User: What surface of the target does this nanobody cover? The target is an antibiotic biosynthesis monooxygenase from Gemmobacter.

Target sequence: MLAKIYNLRFQNLNDARHAATYISEGMGGLVGELNISGLTVLLRKEGVVQAIARFDTQEDFVRVQNKRPDVISLLQKRFPCMIEDIAAVTVYSYEREAVSTV

Starting nanobody: EVQLVESGGGLVQPGGSLRLSCAASGVTISSYDVGWFRQAPGKGREFVATHISSGGSYRTNYADSVKGRFTISRDNAGNSVYLQMNSLRAEDTAVYYCLFVSRDSSALGENGWYWGQGTQVTVSS

Co-folded model of the target and the binder:
């Protein structure tokens, strides 16, 4: 399967923290529409947010490769930031089953 | 000391063209991702264009409002970044800022982020 990584660099951690919340809510709301099979949003102390979206099919991946989701592209209207879109192949993924239901 | 100096702004009629330049000193721009932002009176800084290294090649991105009219470029030998602005409209009136961002960020804060002082672009008939 395929992954899209959005690497967002902000001027400071405060902007990155607000953006991470905005991305989490916006991309989380799109998992059904974009058919995202896994979504991870990471906040790094260097003022960086990494949003990692995984897809089961190339068809679903190509949609986000052709056009960056609006929730990501509109961040530059809210914050000065540099956005890098990175394509990757998922070679291994592990999620521990939710502990409360094991 | 890192300094970014924009030039090439001015007054131009609608439909006209301008070329903005951003000359850098104190850094080598090949180690940086670069961009142009603009600020109209009473508004925040708005993204215009970025030129980012990804996977060994450069990628350009433009705001929808300028796509097809503006072109970002860089000259590593001249340590400069350019914005070619064609088919200018009144809505393009703003102070334009260049931005350099290091790919080797420090732990926190504004290290590796450098803004120019801005150059005024006025599109008026």
């Amino acid at each position: 399967m395929l992954a899209k990584i959005y690497n967002l660099r902000f001027q400071n951690l405060n902007d990155a923290r607000h953006a991470a919340t905005y991305i989490s809510e916006g991309m989380g709301g799109l998992v059904g529409e974009l058919n995202i099979s896994g979504l991870t949003v990471l906040l790094r102390k260097e003022g960086v947010v990494q949003a990692i979206a995984r897809f089961d099919t190339q068809e679903d991946f190509v949609r986000v490769q052709n056009k960056r989701p609006d929730v990501i592209s509109l961040l530059q209207k809210r914050f000065p930031c540099m956005i890098e879109d990175i394509a990757a192949v998922t070679v291994y993924s592990y999620e521990r089953e939710a502990v409360s239901t094991v | 000391e890192v300094q970014l100096v924009e030039s090439g702004g001015g007054l131009v009629q609608p439909g006209g063209s301008l070329r903005l330049s951003c000359a850098a000193s104190g850094v080598t721009i090949s180690s940086y991702d670069v961009g142009w932002f603009r600020q109209a009176p009473g508004k925040g800084r708005e993204f215009v264009a970025t030129h980012i290294s990804s996977g060994g090649s450069y990628r350009t991105n433009y705001a929808d409002s300028v796509k097809g009219r503006f072109t970002i470029s860089r000259d590593n030998a001249g340590n400069s970044v350019y914005l070619q602005m064609n088919s200018l409209r009144a809505e393009d009136t703003a102070v334009y800022y260049c931005l350099f961002v290091s790919r080797d960020s420090s732990a926190l804060g504004e290290n590796g982020w450098y803004w120019g002082q801005g150059t005024q672009v006025t599109v008026s008939s």

Expert: It covers strand residues and the neighbouring loops and helix, mainly the target's Arg9 to Gln11, Gln76, and Pro80 to Asp85. Pro80 and Met82 offer nonpolar surface, while Arg9, Glu84 and Asp85 bring charge. Numbering is sequential along each chain, with no antibody scheme. All structures and outcomes here are computed, not measured, and each effect comes from comparing predicted interfaces. Each design is judged against the baseline, the best one so far.

User: Does the design with R103K and L108I lose affinity for the target?

Expert: No, predicted affinity is preserved, and the baseline stays. Both substitutions are conservative changes in CDR3. Lys103 skims the target's Arg9 just as arginine does. Ile108 rests against the target's Glu46, which leucine only grazes, but this brings no evident gain.

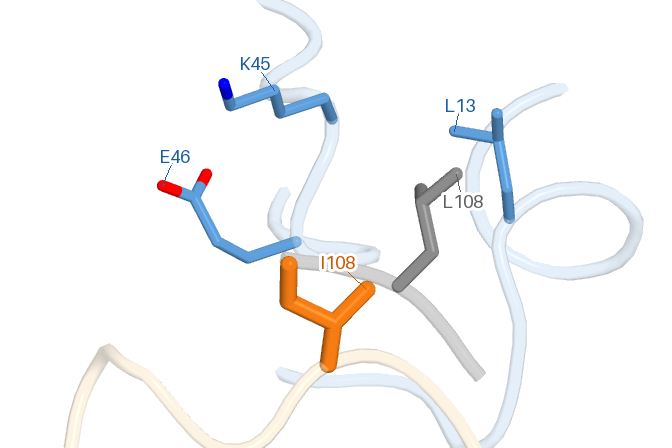
L108I beside the target's Leu13, Lys45 and Glu46, with the old side chain gray, the new one orange and target residues blue. The close-ups each come from a single predicted structure, whose polar contacts are dashed; the text follows the consensus of the predictions, so the two can differ.

User: Can S54K with G109T be regarded as beneficial for engaging the target?

Expert: No, the pair is predicted to be detrimental. In CDR2, Lys54 replaces serine's hydrogen bond and packing with a salt bridge to the target's Glu84. In CDR3, Thr109 meets the target's Glu46, whereas glycine brushes Gln11. However, the binder's Asp33 stops packing against Arg9, and its Trp113 loses a hydrogen bond to the Phe10 backbone. These losses may outweigh the new charge pair.

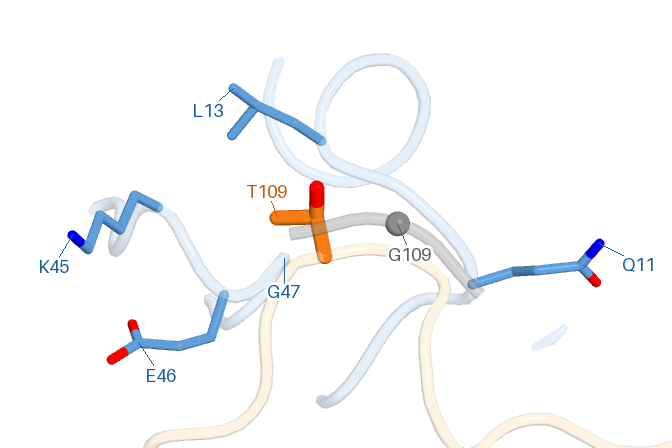
G109T near the target's Gln11, Lys45 and Glu46.

User: Claim: the design with T50Q and L108I binds about as well as the baseline. True or false?

Expert: False; it is predicted to bind better and becomes the baseline. Thr50 in CDR2 lies against the target's Met82, while the longer glutamine reaches out to hydrogen-bond with Gln76 and the Ile83 backbone. Ile108 again meets Glu46. Since L108I brings no gain alongside R103K, glutamine is the likelier contributor, though it is not tested alone.

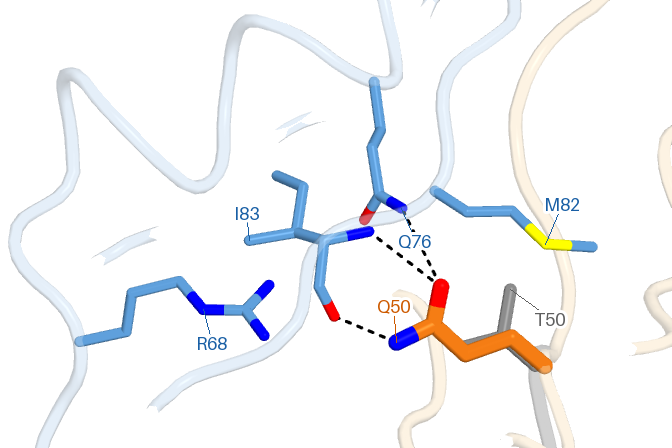
T50Q among the target's Arg68, Gln76, Met82 and Ile83.

User: Could Q50T, I52Q and W113F together weaken the interaction?

Expert: Yes, the prediction is weaker binding. Thr50 gives up the hydrogen bonds to the target's Gln76 and Ile83. Position 52 in CDR2 shifts from Glu84 to Met82, and the binder's Ser54 also lets go of Glu84. In CDR3, Phe113 keeps the target's Arg9, Phe10 and Gln11 but misses Pro80 and Cys81, which tryptophan's larger ring covers. Any of these losses could contribute.

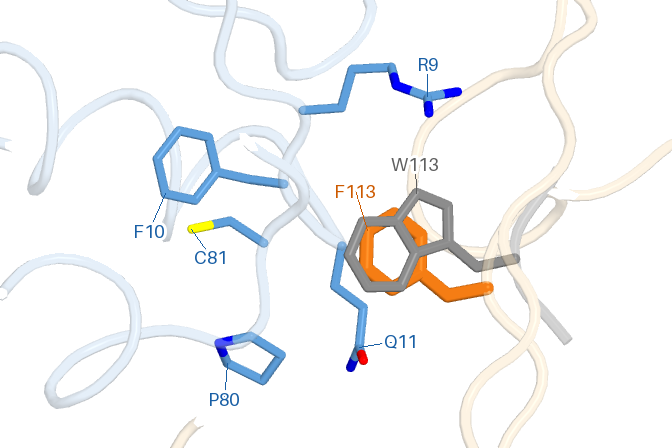
W113F with the target's Arg9, Phe10, Gln11, Pro80 and Cys81.

User: Does the nanobody lose affinity with D33E and V34P?

Expert: Yes, a large loss is predicted, and the complex cannot be modelled reliably. In the baseline, Asp33 of CDR1 forms a salt bridge with the target's Arg9, and Val34 lightly touches Met82. Proline lacks a backbone NH and could distort this stretch, but without a dependable structure that is conjecture.

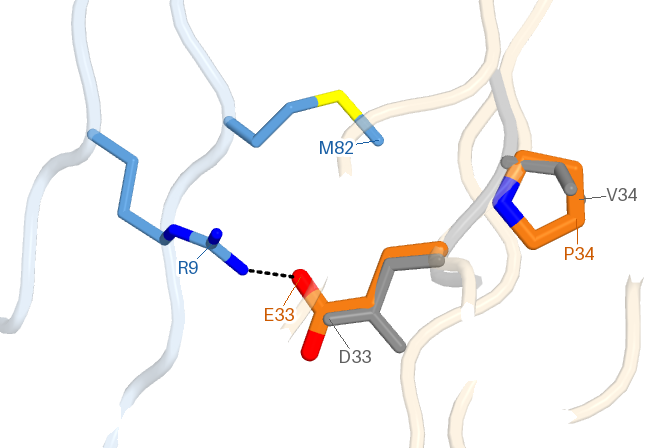
D33E and V34P near the target's Arg9 and Met82.

User: Is combining D33Q, V34A and G55S beneficial?

Expert: No, it is strongly detrimental in the prediction. Neutral Gln33 cannot form the salt bridge with the target's Arg9 and lies against Met82 instead. Ala34 remains marginal, like valine. In CDR2, Ser55 loses glycine's faint contact with the target's Glu84, and neighbouring Ser54 loses its hold there too. The missing charge pair is a plausible cause.

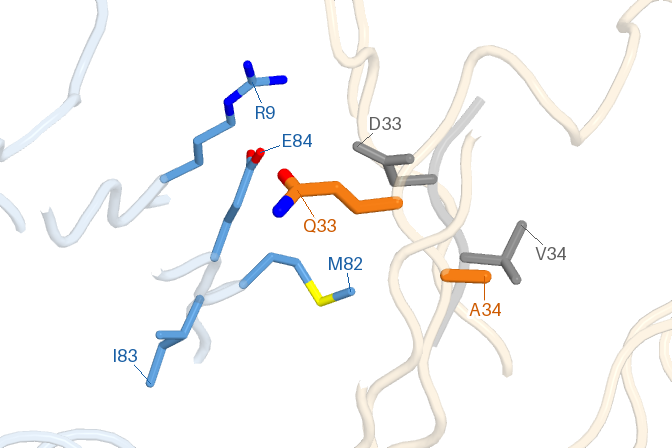
D33Q and V34A with the target's Arg9, Met82 and Glu84.

User: True or false: G35V, I52Y and G55T leave binding about equal to the baseline?

Expert: False; predicted binding is far worse, with no trustworthy placement on the target. In the baseline, Gly35 of CDR1 sits at the edge of the target's Met82, while Ile52 contacts Glu84 and Gly55 grazes it. Every substitution adds bulk, so crowding is possible, but there are no reliable new contacts to confirm it.

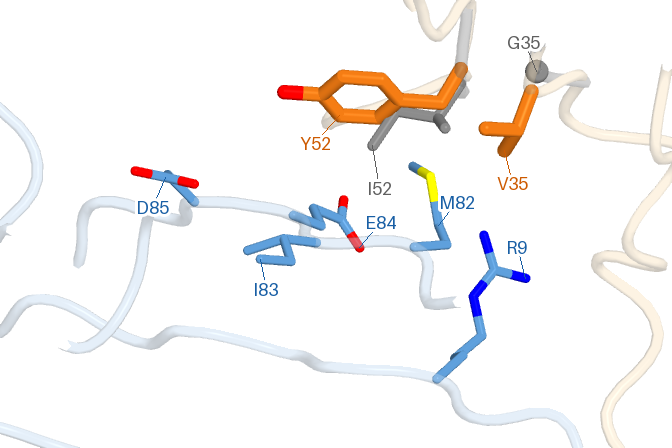
I52Y and G35V near the target's Arg9 and Met82 to Asp85.

User: Could Q50T with N111D weaken the interaction?

Expert: Yes, it is expected to weaken it greatly. Thr50 returns to the target's Met82, abandoning the hydrogen bonds to Gln76 and Ile83. The binder's Ile52 gains contact with Met82, and its Asn61 bonds to Arg68, without rescuing the design. Position 111 in CDR3 has no consistent target contact either way. This supports glutamine at 50, although the added charge could act indirectly.

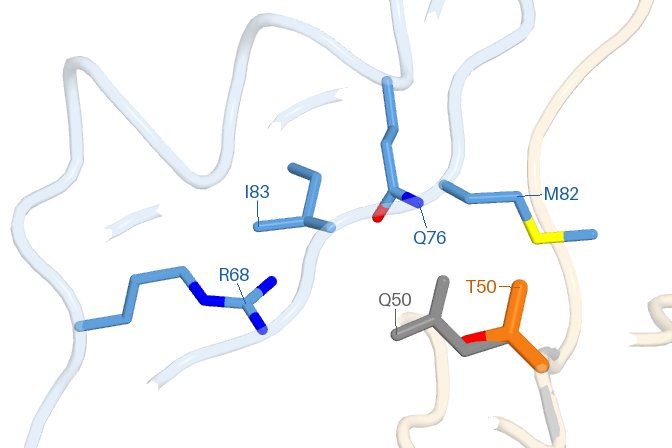
Q50T beside the target's Arg68, Gln76, Met82 and Ile83.

User: Does the design with D33E, G55T and R103L lose affinity?

Expert: Yes, predicted affinity falls sharply. Glu33 keeps the salt bridge to the target's Arg9, but the longer side chain brings its negative charge near Glu84. Thr55 and Leu103 lose the faint contacts with Glu84 and Arg9, respectively, and the binder's Val101 comes off Met82. Keeping the salt bridge is evidently not enough here, and repulsion may be part of the cost.

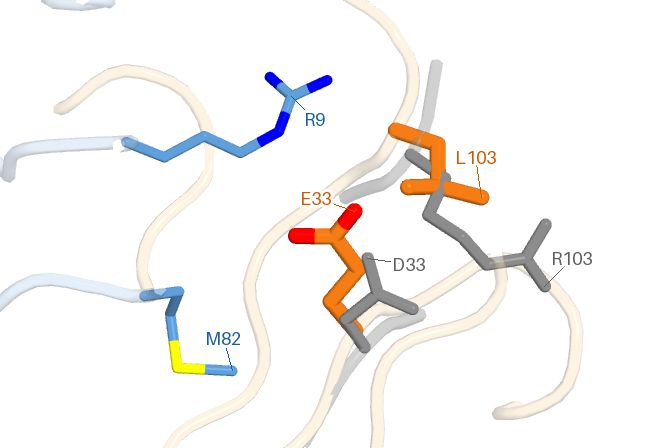
D33E and R103L near the target's Arg9 and Met82.

User: Can D33S with G109A be considered helpful?

Expert: No, the modelled effect is very harmful. Ser33 is short and uncharged, so it loses both packing and charge pairing with the target's Arg9 and merely brushes Met82. Ala109 keeps glycine's slight contact with Glu46 but not Gln11. Position 33 shows the larger change, though alanine could also restrict CDR3.

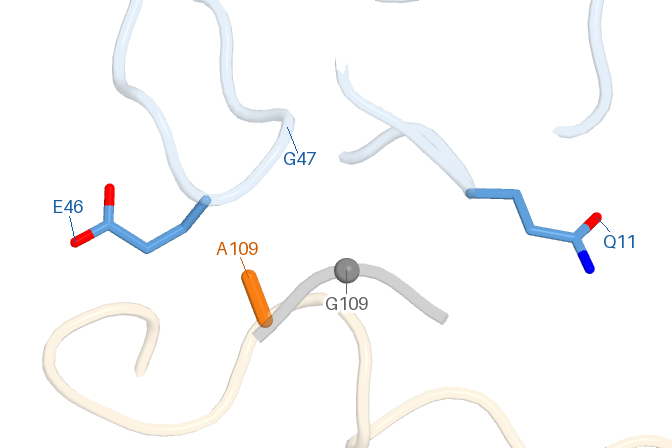
G109A beside the target's Gln11, Glu46 and Gly47.

User: Claim: the design with S53R and W113M matches the baseline in binding. True or false?

Expert: False; its computed binding is much worse. Arg53 in CDR2 stays as peripheral to the target's Glu84 as serine, forming no salt bridge. Met113 retains Phe10 and Gln11 but loses Arg9, Pro80 and Cys81, and the binder's framework Trp115 loses its hydrogen bond to Gln11. A slim, flexible chain seems a poor replacement for a broad ring.

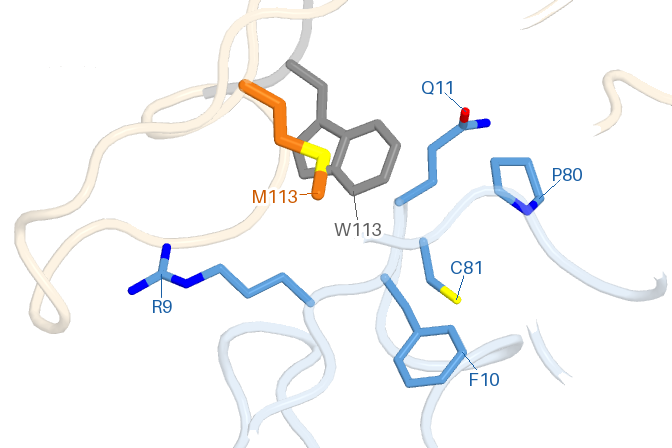
W113M with the target's Arg9, Phe10, Gln11, Pro80 and Cys81.

User: Might G35Y and I52V weaken the interaction?

Expert: Yes, severely according to the prediction, which yields no dependable binding arrangement. Valine shortens the side chain that meets the target's Glu84, while tyrosine puts a large ring where glycine sits near Met82. A lack of room at 35 is plausible but unconfirmed.

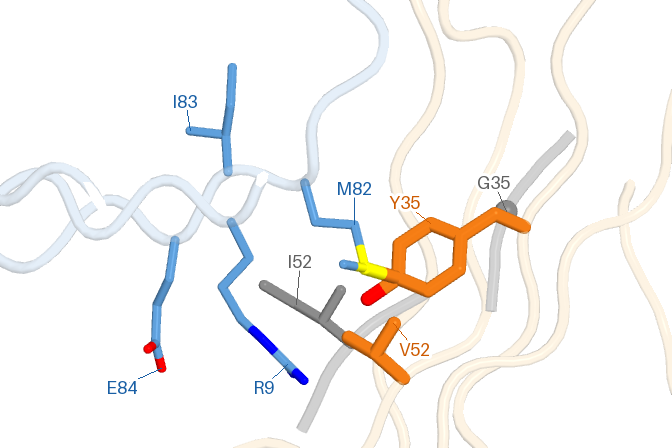
I52V and G35Y near the target's Arg9, Met82 and Glu84.

User: Is affinity lost with V101N and W113V?

Expert: Yes, the predicted loss is large. In CDR3, Asn101 trades valine's nonpolar contact with the target's Met82 for packing against Arg9 and a hydrogen bond to its backbone. Val113 reaches only Gln11, leaving the rest of tryptophan's patch. The new hydrogen bond apparently cannot repay so much lost packing.

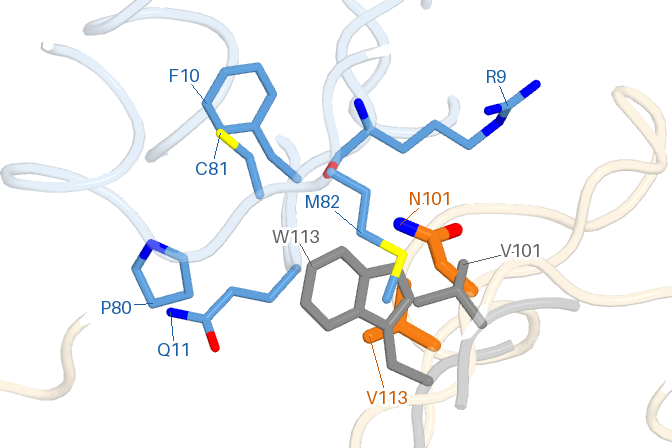
W113V and V101N with the target's Arg9 to Gln11 and Pro80 to Met82.

User: Can G55S with S102Y be regarded as beneficial?

Expert: No, the pair is predicted to be inconsequential, so the baseline stays. Position 55 remains on the fringe of the target's Glu84, and position 102 in CDR3 on the fringe of Arg9. Both appear to tolerate these larger side chains without gaining useful contact.

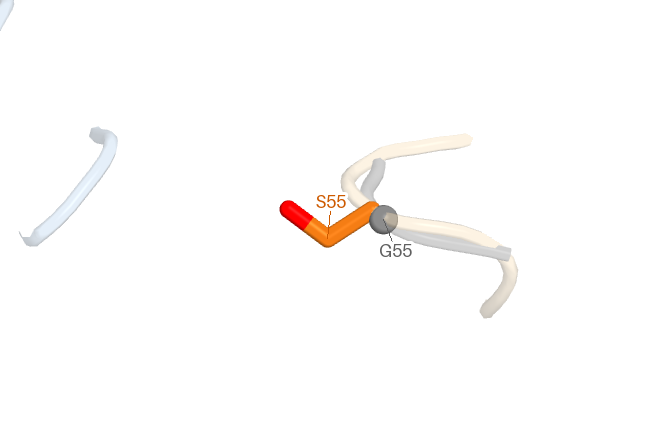
G55S, with no target residue close enough to be drawn.

User: True or false: the design with G35M and S102Y binds about as well as the baseline?

Expert: False; it is modelled as far worse. Tyr102 again only skims the target's Arg9. Met35 presses against Cys81 and Met82, where glycine has little contact. The binder's Asp33 and Ile52 gain contact with Met82, while Leu99 loses it and Asp33 stops packing against Arg9. Since S102Y is tolerated alongside G55S, methionine is the likely cause, perhaps by displacing its neighbours.

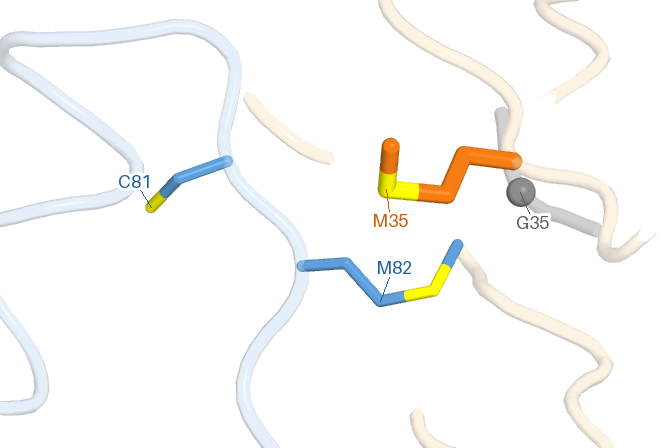
G35M beside the target's Cys81 and Met82.

User: Could G35A, I52L and R59Q weaken the interaction?

Expert: Unlikely; they are predicted to strengthen it, and this design becomes the baseline. Ala35 sets a single methyl against the target's Met82, and Leu52 keeps isoleucine's contact with Glu84. In CDR2, Gln59 lies against Asp85 and hydrogen-bonds to its backbone, where arginine only grazes it. The gain comes despite the binder's Asp33, Ser54 and Leu99 losing some packing and its Arg103 approaching the like-charged Arg9. Alanine and glutamine are both plausible contributors, but neither is isolated.

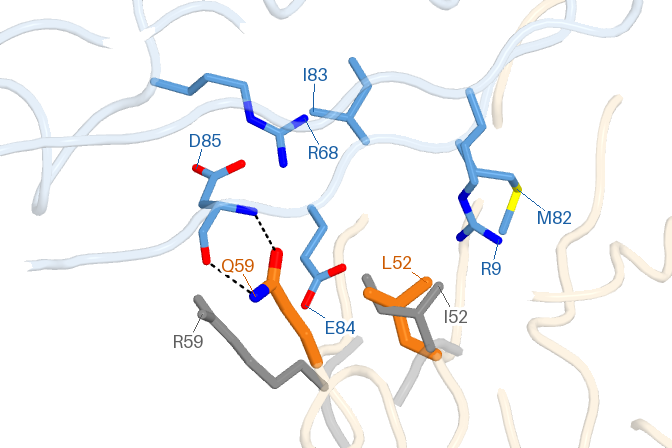
I52L and R59Q near the target's Met82, Glu84 and Asp85.

User: Does adding A35L, S102T and S105D cost affinity?

Expert: Yes, a great deal in the prediction. Leu35 still contacts the target's Met82, and the binder's Leu52 joins it, but Val101 loses that contact. Thr102 loses the backbone hydrogen bond that Ser102 makes to Arg9 in this baseline. Asp105 in CDR3 forms salt bridges with the target's Arg9 and Arg44, whereas serine only brushes Glu46. Crowding around Met82 may outweigh the added attraction.

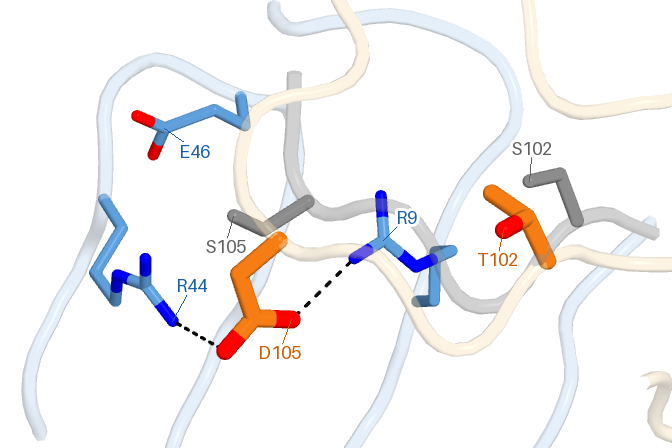
S105D and S102T near the target's Arg9, Arg44 and Glu46.

User: Are G55S, L99F and I108E beneficial together?

Expert: No, they are predicted to be highly detrimental. Ser55 remains peripheral to the target's Glu84. Phe99 in CDR3 leans on Met82 more than leucine does, and Glu108 loses isoleucine's slight contact with Lys45. These contacts do not explain so large a drop, although extra bulk beside Met82 is again a possibility.

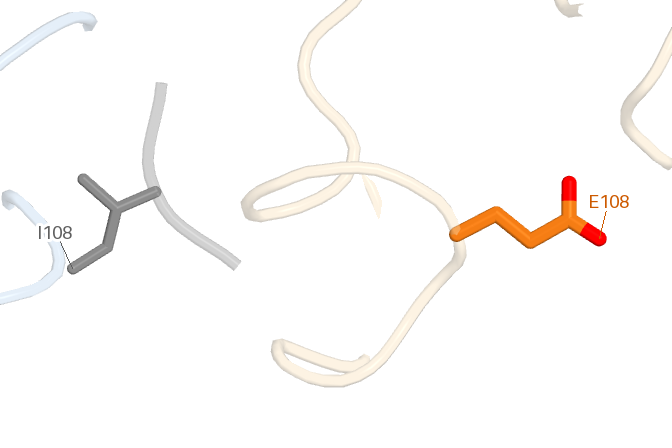
I108E, with the old binder laid onto the new pose and no target residue close enough to be drawn.

User: Which design is best overall?

Expert: The one carrying T50Q and L108I, followed by G35A, I52L and R59Q. It is predicted to bind far better than the starting nanobody, with moderate confidence in the modelled interface.

Final sequence: EVQLVESGGGLVQPGGSLRLSCAASGVTISSYDVAWFRQAPGKGREFVAQHLSSGGSYQTNYADSVKGRFTISRDNAGNSVYLQMNSLRAEDTAVYYCLFVSRDSSAIGENGWYWGQGTQVTVSS

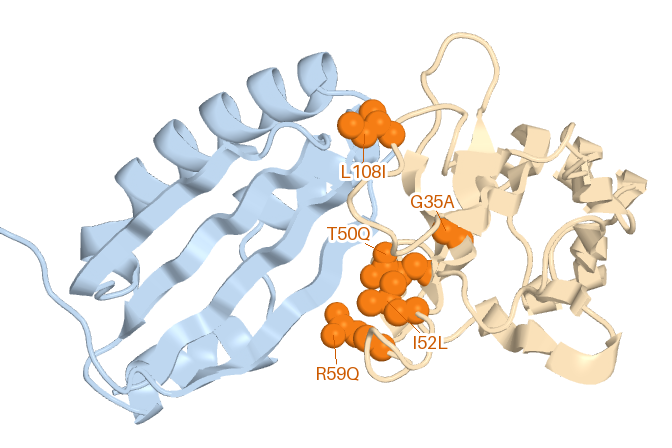
The whole final complex, with the target pale blue, the binder pale orange and side chains that differ from the start as orange spheres.

User: What does this target want from a binder?

Expert: The predictions favor a short acidic side chain, Asp33, opposite the target's Arg9, and a broad aromatic one, Trp113, spanning Arg9 to Gln11, Pro80 and Cys81. They favor compact nonpolar residues, Ala35 and Val101, against Met82, with aliphatic Leu52 beside Glu84. Neutral amides suit the polar edge: Gln50 bonds to Gln76 and the Ile83 backbone, and Gln59 to the Asp85 backbone.

The binder's framework also takes part, with Phe37 and Trp115 covering Pro80, Trp115 bonding to Gln11, and Phe47 meeting Gln76. In CDR3, Ser102 makes a backbone hydrogen bond to Arg9, and Arg103 pairs with Glu84 despite lying near Arg9.

The predictions argue against anything larger than alanine at 35, shrinking Trp113, replacing Asp33, or adding salt bridges at the expense of existing contacts. Because the substitutions come in groups, these preferences are inferences from recurring patterns.